The surface this binder covers combines a glycine-rich loop, which carries an exposed phenylalanine, with neighbouring strands bearing charged and polar side chains. It belongs to a bacterial Big-1 domain-containing protein, and the binder is an antibody Fv.

Target sequence: MVTVKVVWRDTGKPVKGSRVAIGFDGFTRGVTDSEYTDEDGEAHFDAEPGTGEVYVDGSTKHRGRISGRIVVYI

Starting design: VH: EVQLQQSGVELVRAGSSVKMSCKASGYTVTDHPMNWVKQRPGQGLEWIGYNDPAEDDITYNEKFKGKTTLTVDKSSNTAYMQLRSLTSEDSAVYFCARVPGDRGWDGFKYWGQGTTLTVSS VL: DIQMTQIPSSLSASLGDRVSISCRASQDIVNTLNWYQQKPDGTIKLLIYFANRLASGVPSRFSGSGSGTDYSLTISNLEQEDIATYFCQQARNIRFTFGGGTKLEIK

Predicted starting complex, target first:
């Protein structure tokens, strides 16, 4: 389970309705389905931990280890 | 600098086989999957398959299973594609191509120059 | 397999023009859409990857946009060297597929 929380950079408030996906390293691993953030700004992924990138509305917001809970700012 | 140098033009008879090469430089050929792409005149690009020696994984587009054999020779740092039972439908330009890193969706940054195959009856 | 529909199949434009090429996937490809340029001599070059990322060495007059199933390549301020055939390619899964191509000519 990986959780991505999206917050506004200037307010720290959660962002609802952002489209989130995770691209994991590895030639065959691929990109997760898109998930939209909920009222708490969270999107949840049934994925094994790994390294890669987190995309929010098509922009890279995180690069590195992806496990547990990740907070990203837009 | 990564470069892919392909073998030259092939003119072969229908019913025969051909083996074309893609010599890698700037990296070890077994470290990254090698992809192959077909381009017939008047048609676009078709992905044929890849050979990933590090994972012992050779995967073909279903359309090319039985037609195609992909191999790699580490000692010469060269990838090969063999086509068998050639027909005029196999006349095309064939490319080898590689993504730049560890992700299949990063696009093929490195391309060979192409090998033109002409199959005569 | 994910089918890629690319339009138009050919395009004629003038130097300095802004042109756009459309690519539609048969299902959501989550921005895993790449654009290639094939010059008249047959050489192929990656222009755009992940829908909108400019490949190294590619002029900024090339740009990509779109999401989901609908993507486009835009060439601003068209130059003579842009005479080529352009292909989109999905990479959502390993069974890569390409659009049918767009041949660009300068009139």
């Amino acid at each position: 389970m990986v959780t991505v929380k999206v917050v506004w950079r200037d307010t720290g408030k959660p962002v609802k309705g952002s489209r989130v996906a995770i691209g994991f390293d590895g030639f065959t691993r691929g990109v997760t389905d898109s998930e939209y953030t909920d009222e708490d700004g969270e999107a949840h992924f049934d994925a094994e931990p790994g390294t890669g990138e987190v995309y929010v509305d098509g922009s890279t917001k995180h690069r590195g280890r992806i496990s547990g809970r990740i907070v990203v700012y837009i | 600098e990564v470069q892919l140098q392909q073998s030259g033009v092939e003119l072969v008879r229908a019913g025969s086989s051909v083996k074309m090469s893609c010599k890698a430089s700037g990296y070890t050929v077994t470290d990254h999957p090698m992809n192959w792409v077909k381009q017939r005149p008047g048609q676009g690009l078709e992905w044929i398959g890849y050979n990933d020696p590090a994972e012992d994984d050779i995967t073909y587009n279903e359309k090319f299973k039985g037609k195609t054999t992909l191999t790699v020779d580490k000692s010469s740092n060269t990838a090969y594609m063999q086509l068998r039972s050639l027909t005029s439908e196999d006349s095309a330009v064939y490319f080898c191509a590689r993504v730049p890193g560890d992700r299949g969706w990063d696009g093929f940054k490195y391309w060979g120059q192409g090998t033109t195959l002409t199959v005569s009856s | 397999d994910i089918q890629m529909t690319q339009i138009p199949s050919s395009l004629s434009a003038s130097l300095g023009d802004r042109v756009s090429i459309s690519c539609r996937a048969s299902q959501d490809i989550v921005n895993t859409l790449n654009w290639y340029q094939q010059k008249p001599d047959g050489t192929i070059k990656l222009l755009i990857y992940f829908a909108n990322r400019l490949a190294s060495g590619v002029p900024s007059r090339f740009s990509g946009s779109g999401s989901g199933t609908d993507y486009s390549l835009t060439i601003s301020n068209l130059e003579q060297e842009d005479i080529a055939t352009y292909f989109c390619q999905q990479a959502r899964n390993i069974r890569f597929t390409f659009g049918g191509g767009t041949k660009l000519e300068i009139k």

All structures and binding effects here are model predictions, and experiments could show something different. Numbering runs sequentially along each chain. Binder residues are marked VH or VL, and unmarked residues belong to the target.

## Round 1: VH 102

The first substitution is D to S at position 102 of VH, in CDR-H3, where the aspartate's backbone hydrogen-bonds to the backbone of G26 and F27. With serine, the binder is predicted to grip the target about the same. Both bonds persist, probably because they need no particular side chain. The starting design stays.

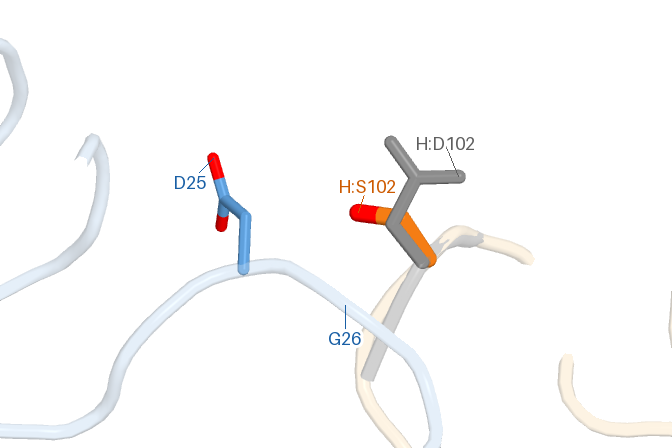
D to S at VH 102, with the old side chain gray, the new one orange and target residues D25 and G26 blue. These views use one predicted model apiece and draw its polar contacts as dashes; the text counts only contacts that most of the models share.

## Round 2: VH 103

VH R103 packs against D25 and forms a salt bridge with E53, although it lies near the like-charged R63. The substitution is R to L at position 103. Its predicted effect on binding is negative. No reliable pose emerges, so we can only suspect that this acidic patch needs the positive charge. Arginine stays.

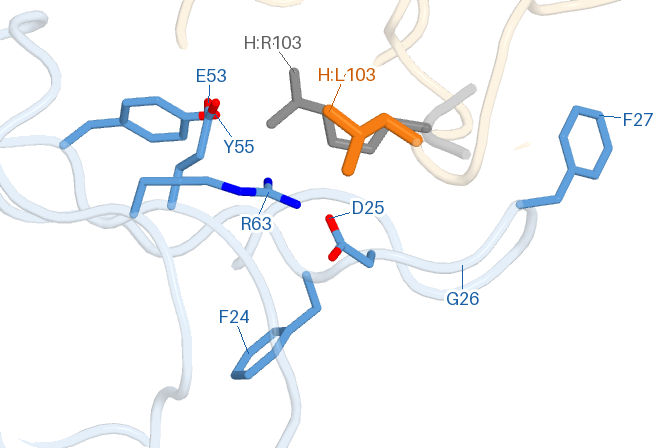
R to L at VH 103, with target residues including D25, E53 and R63.

## Round 3: VL 31

Next comes N to D at position 31 of VL, in CDR-L1, where asparagine only grazes R19 and G58. Versus the starting design, this variant is predicted to bind far better. Aspartate forms a salt bridge with R19, the likely source of the gain, since it adds a complementary charge with little change in shape. Meanwhile VL R53 trades its salt bridge with E53 for a hydrogen bond to the G58 backbone. The substitution is carried forward.

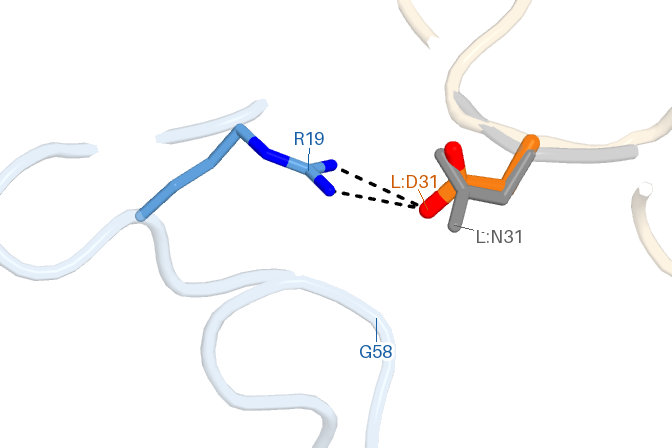
N to D at VL 31, with target R19 and G58.

## Round 4: VH 102

Now we take D to Q at position 102 of VH. The aspartate retains its backbone bonds to G26 and F27 and sits near the like-charged D25. Modelling suggests that the binder keeps about the same affinity. Glutamine removes the charge but holds only the G26 bond, so the effects may cancel, or both may be minor. It is not adopted.

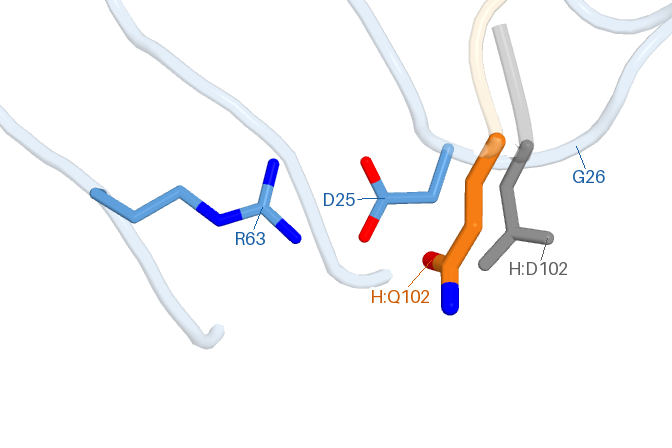
D to Q at VH 102, with target D25, G26 and R63.

## Round 5: VH 50

VH Y50, in CDR-H2, packs against F27. With Y to W at position 50, the modelled binder appears to bind less tightly. Tryptophan touches T28 as well as F27, so lost contact is not the explanation; the larger ring may simply fit less well. Tyrosine stays.

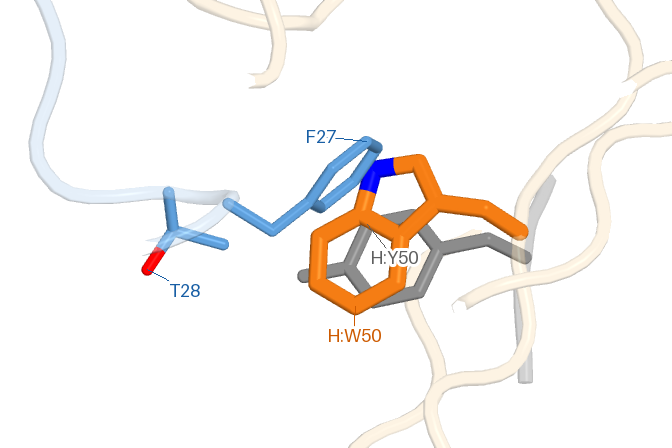
Y to W at VH 50, with target F27 and T28.

## Round 6: VH 104

VH G104 makes a backbone hydrogen bond with F27. With G to P at position 104, the binder is predicted to grip the target far better. Proline gives up that bond but packs against F27, plausibly filling space that glycine leaves empty. Next door, VH W105 gains a hydrogen bond to Y55 while losing its packing on F24 and V31. Proline joins VL D31 in the best design so far.

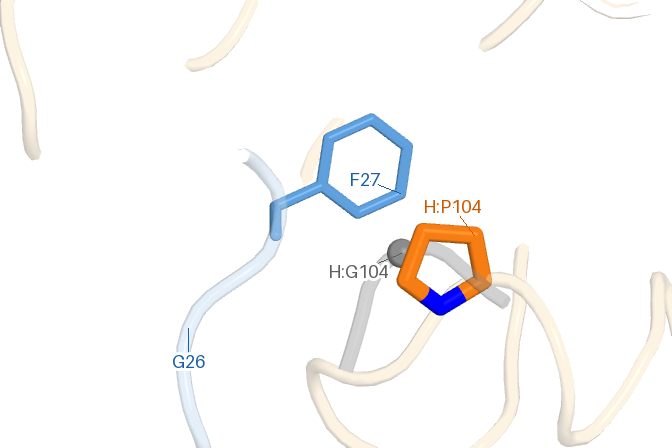
G to P at VH 104, with target G26 and F27.

## Round 7: VH 50

Y to W at position 50 of VH returns, now with VH P104 present and the tyrosine still resting on F27. The predicted effect on binding is negative. Tryptophan again reaches F27 and T28, suggesting that the changed CDR-H3 does not make the extra bulk welcome. It is dropped.

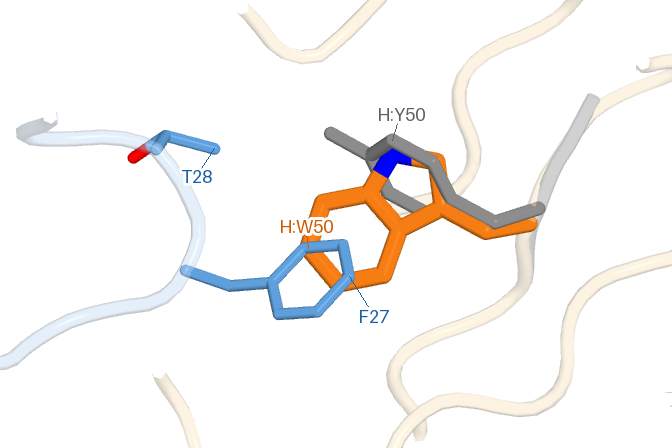
Y to W at VH 50, with target F27 and T28.

## Round 8: VL 30

VL V30 packs against the target's V31, and the substitution is V to P at position 30. Versus the best design so far, the variant is predicted to bind far worse. Proline still touches V31, and the mixed gains and losses elsewhere do not clearly explain the drop. Its restricted backbone may distort CDR-L1, right beside VL D31. Valine stays.

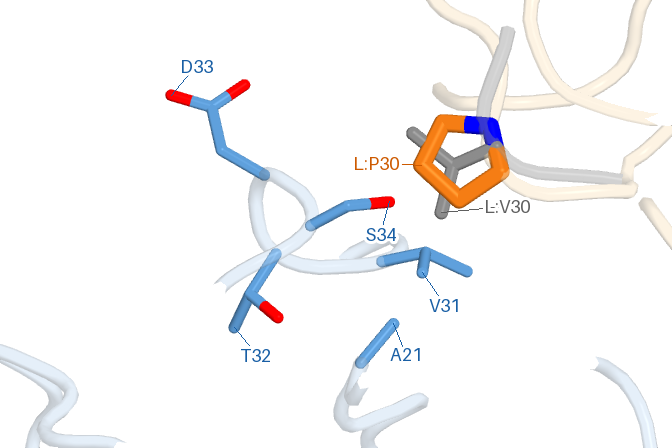
V to P at VL 30, with target residues including V31, D33 and S34.

## Round 9: VH 102

Consider D to Y at position 102 of VH. The aspartate, still near D25, now packs on G26 and hydrogen-bonds to the backbone of G26 and F27. Modelling suggests that affinity is roughly retained. Tyrosine makes just a backbone bond with G26. Serine, glutamine and tyrosine all being tolerated implies that the main chain matters most here. Aspartate stays.

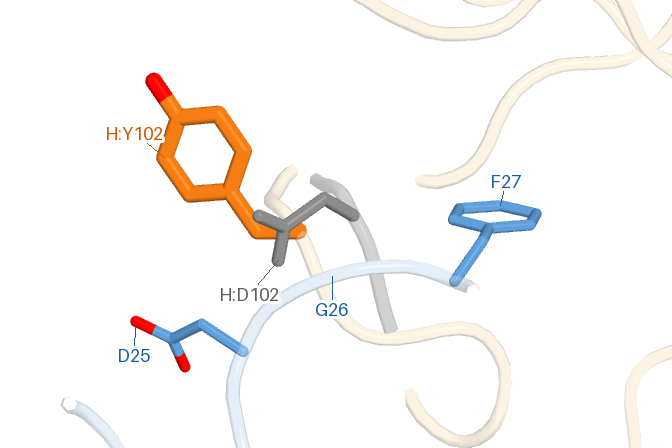
D to Y at VH 102, with target D25, G26 and F27.

## Round 10: VH 104

VH P104 lies against F27. With P to Y at position 104, the modelled binder appears to bind far less tightly. Tyrosine packs on both F27 and G30, but VH D102 loses its hold on G26 and VL R92 its packing on V31. The ring is probably too large for this space, and it is discarded.

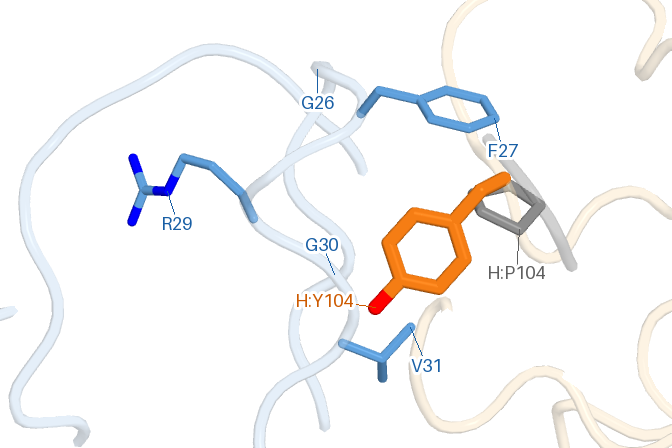
P to Y at VH 104, with target residues including F27, G30 and V31.

## Round 11: VH 104

The same proline, packed on F27, now undergoes P to S at position 104. The binder is predicted to grip the target about the same. Serine packs on F27 and hydrogen-bonds to its backbone. The neighbouring contacts lost with tyrosine go here too, so they are unlikely to explain that earlier drop. A small side chain against F27 seems to matter more than proline's rigidity. Proline is retained.

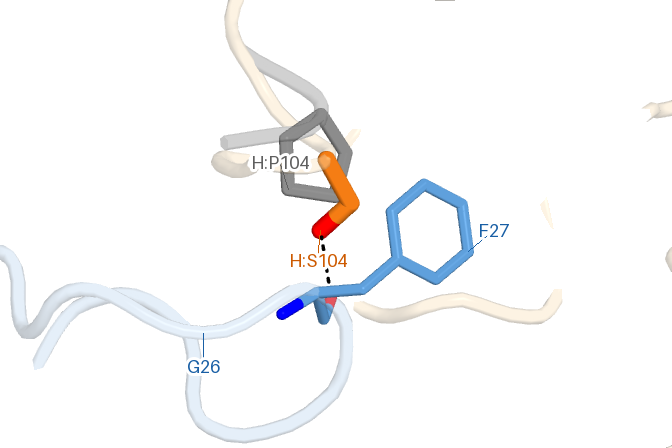
P to S at VH 104, with target G26 and F27.

## Round 12: VL 53

VL R53, in CDR-L2, hydrogen-bonds to T60 and the G58 backbone. The substitution is R to Y at position 53. Its predicted effect on binding is strongly negative. Tyrosine bonds only to the T60 backbone, presumably because a stiff ring cannot span these sites as a flexible arginine with several donor groups can. Arginine stays.

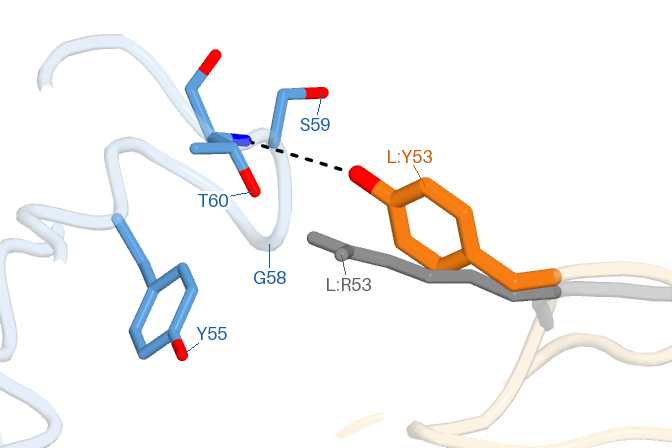
R to Y at VL 53, with target Y55, G58, S59 and T60.

## Round 13: VL 94

In CDR-L3, VL I94 packs against T28, and we take I to G at position 94. Versus the best design so far, this variant is predicted to bind better. Glycine makes a backbone hydrogen bond with F27, and VL R92 gains one with V31. Removing the branched side chain probably lets the two main chains approach each other. Glycine is carried forward with VL D31 and VH P104.

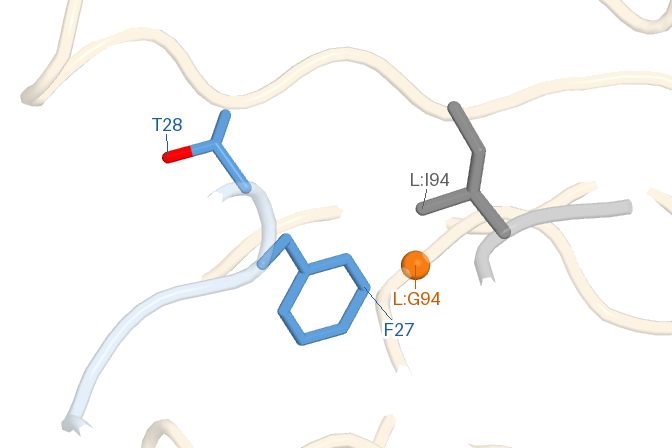
I to G at VL 94, with target F27 and T28.

## Round 14: VH 50

The next substitution is Y to S at position 50 of VH, whose ring packs on F27. Modelling suggests that the binder loses affinity. Serine scarcely reaches F27, and the backbone bonds from VH D102 to G26 and VL G94 to F27 disappear. Tyrosine, which stays, seems well sized to support the target loop, with serine too small and tryptophan too large.

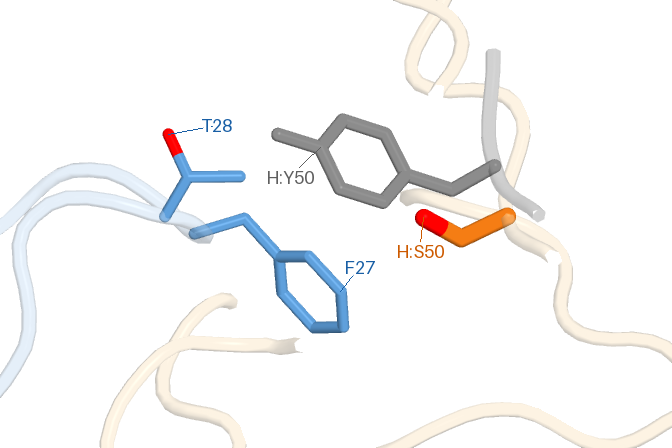
Y to S at VH 50, with target F27 and T28.

## Round 15: VH 105

VH W105 lies across G23, G30 and V31 and hydrogen-bonds to Y55. With W to Y at position 105, the modelled binder appears to bind far less tightly. Tyrosine still covers the glycines and bonds to the backbone of G23 and F24, but loses V31 and Y55. Glycines leave a flat surface that likely suits the broader tryptophan ring, which is kept.

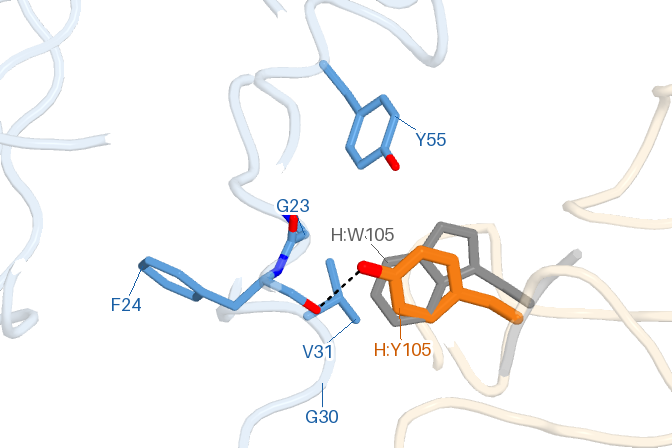
W to Y at VH 105, with target G23, F24, G30, V31 and Y55.

## Round 16: VL 50

VL F50 packs against Y55. With F to W at position 50, the binder is predicted to grip the target about the same. Tryptophan keeps that contact, reaches V31 and hydrogen-bonds to the G58 backbone. The additions bring no evident benefit, so aromatic packing on Y55 may be enough. Phenylalanine stays.

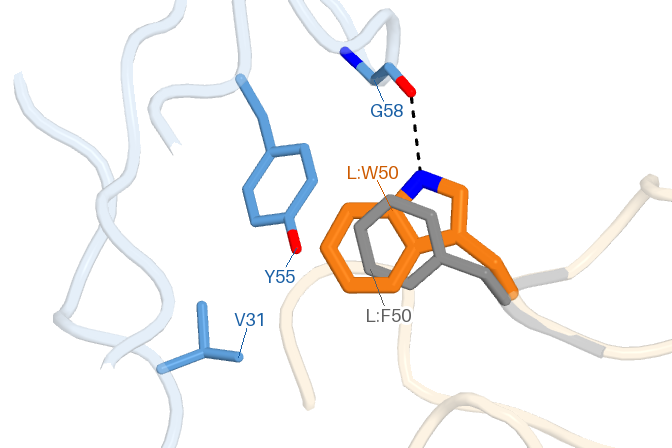
F to W at VL 50, with target V31, Y55 and G58.

## Round 17: VH 105

We return to the tryptophan that covers G23, G30 and V31 and bonds to Y55, with W to F at position 105 of VH. The predicted effect on binding is negative. Phenylalanine touches only the glycines. Both smaller rings thus lose V31 and Y55, the probable shared cause, though the contacts leave unclear why tyrosine fares worse. Tryptophan stays.

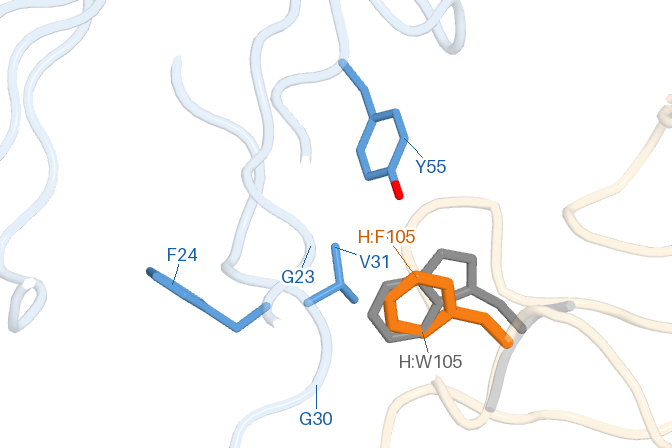
W to F at VH 105, with target G23, F24, G30, V31 and Y55.

## What the target wants

The best design overall comes from round 13 and carries VL D31, VH P104 and VL G94. It is predicted to bind far better than the start, with a confidently modelled interface.

Final design: VH: EVQLQQSGVELVRAGSSVKMSCKASGYTVTDHPMNWVKQRPGQGLEWIGYNDPAEDDITYNEKFKGKTTLTVDKSSNTAYMQLRSLTSEDSAVYFCARVPGDRPWDGFKYWGQGTTLTVSS VL: DIQMTQIPSSLSASLGDRVSISCRASQDIVDTLNWYQQKPDGTIKLLIYFANRLASGVPSRFSGSGSGTDYSLTISNLEQEDIATYFCQQARNGRFTFGGGTKLEIK

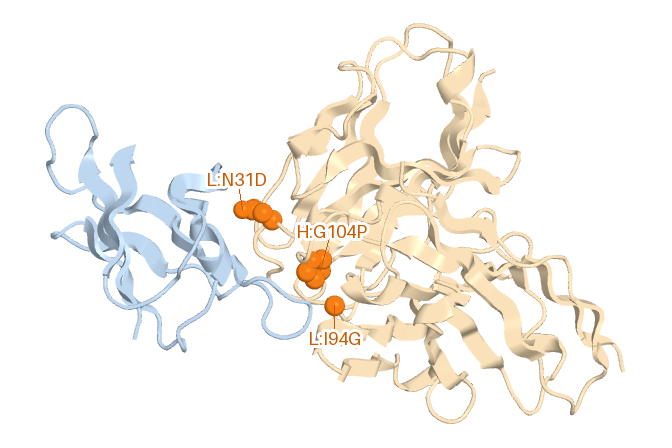
The whole final complex, with the target pale blue, the binder pale orange and side chains that differ from the start as orange spheres.

The predictions favor a closely fitted pocket around the target's F27, with tyrosine at VH 50 and proline or serine at VH 104. VH P33, VH V99 and VL F96 also line it, but are untested. Glycine at VL 94 appears to allow backbone pairing, while VH 102 tolerates varied side chains.

Beside this pocket, the predictions favor tryptophan at VH 105 over the target's glycines, valine at VL 30 against V31, and phenylalanine or tryptophan at VL 50 against Y55. The polar anchors are aspartate at VL 31 for R19, arginine at VH 103 for E53, and arginine at VL 53 for G58 and T60.

They argue against tryptophan or serine at VH 50, a bulky ring or glycine at VH 104, smaller rings at VH 105, proline at VL 30, and hydrophobic or aromatic replacements for those arginines. On this surface, predicted binding seems to follow matched size and charge more closely than added contact.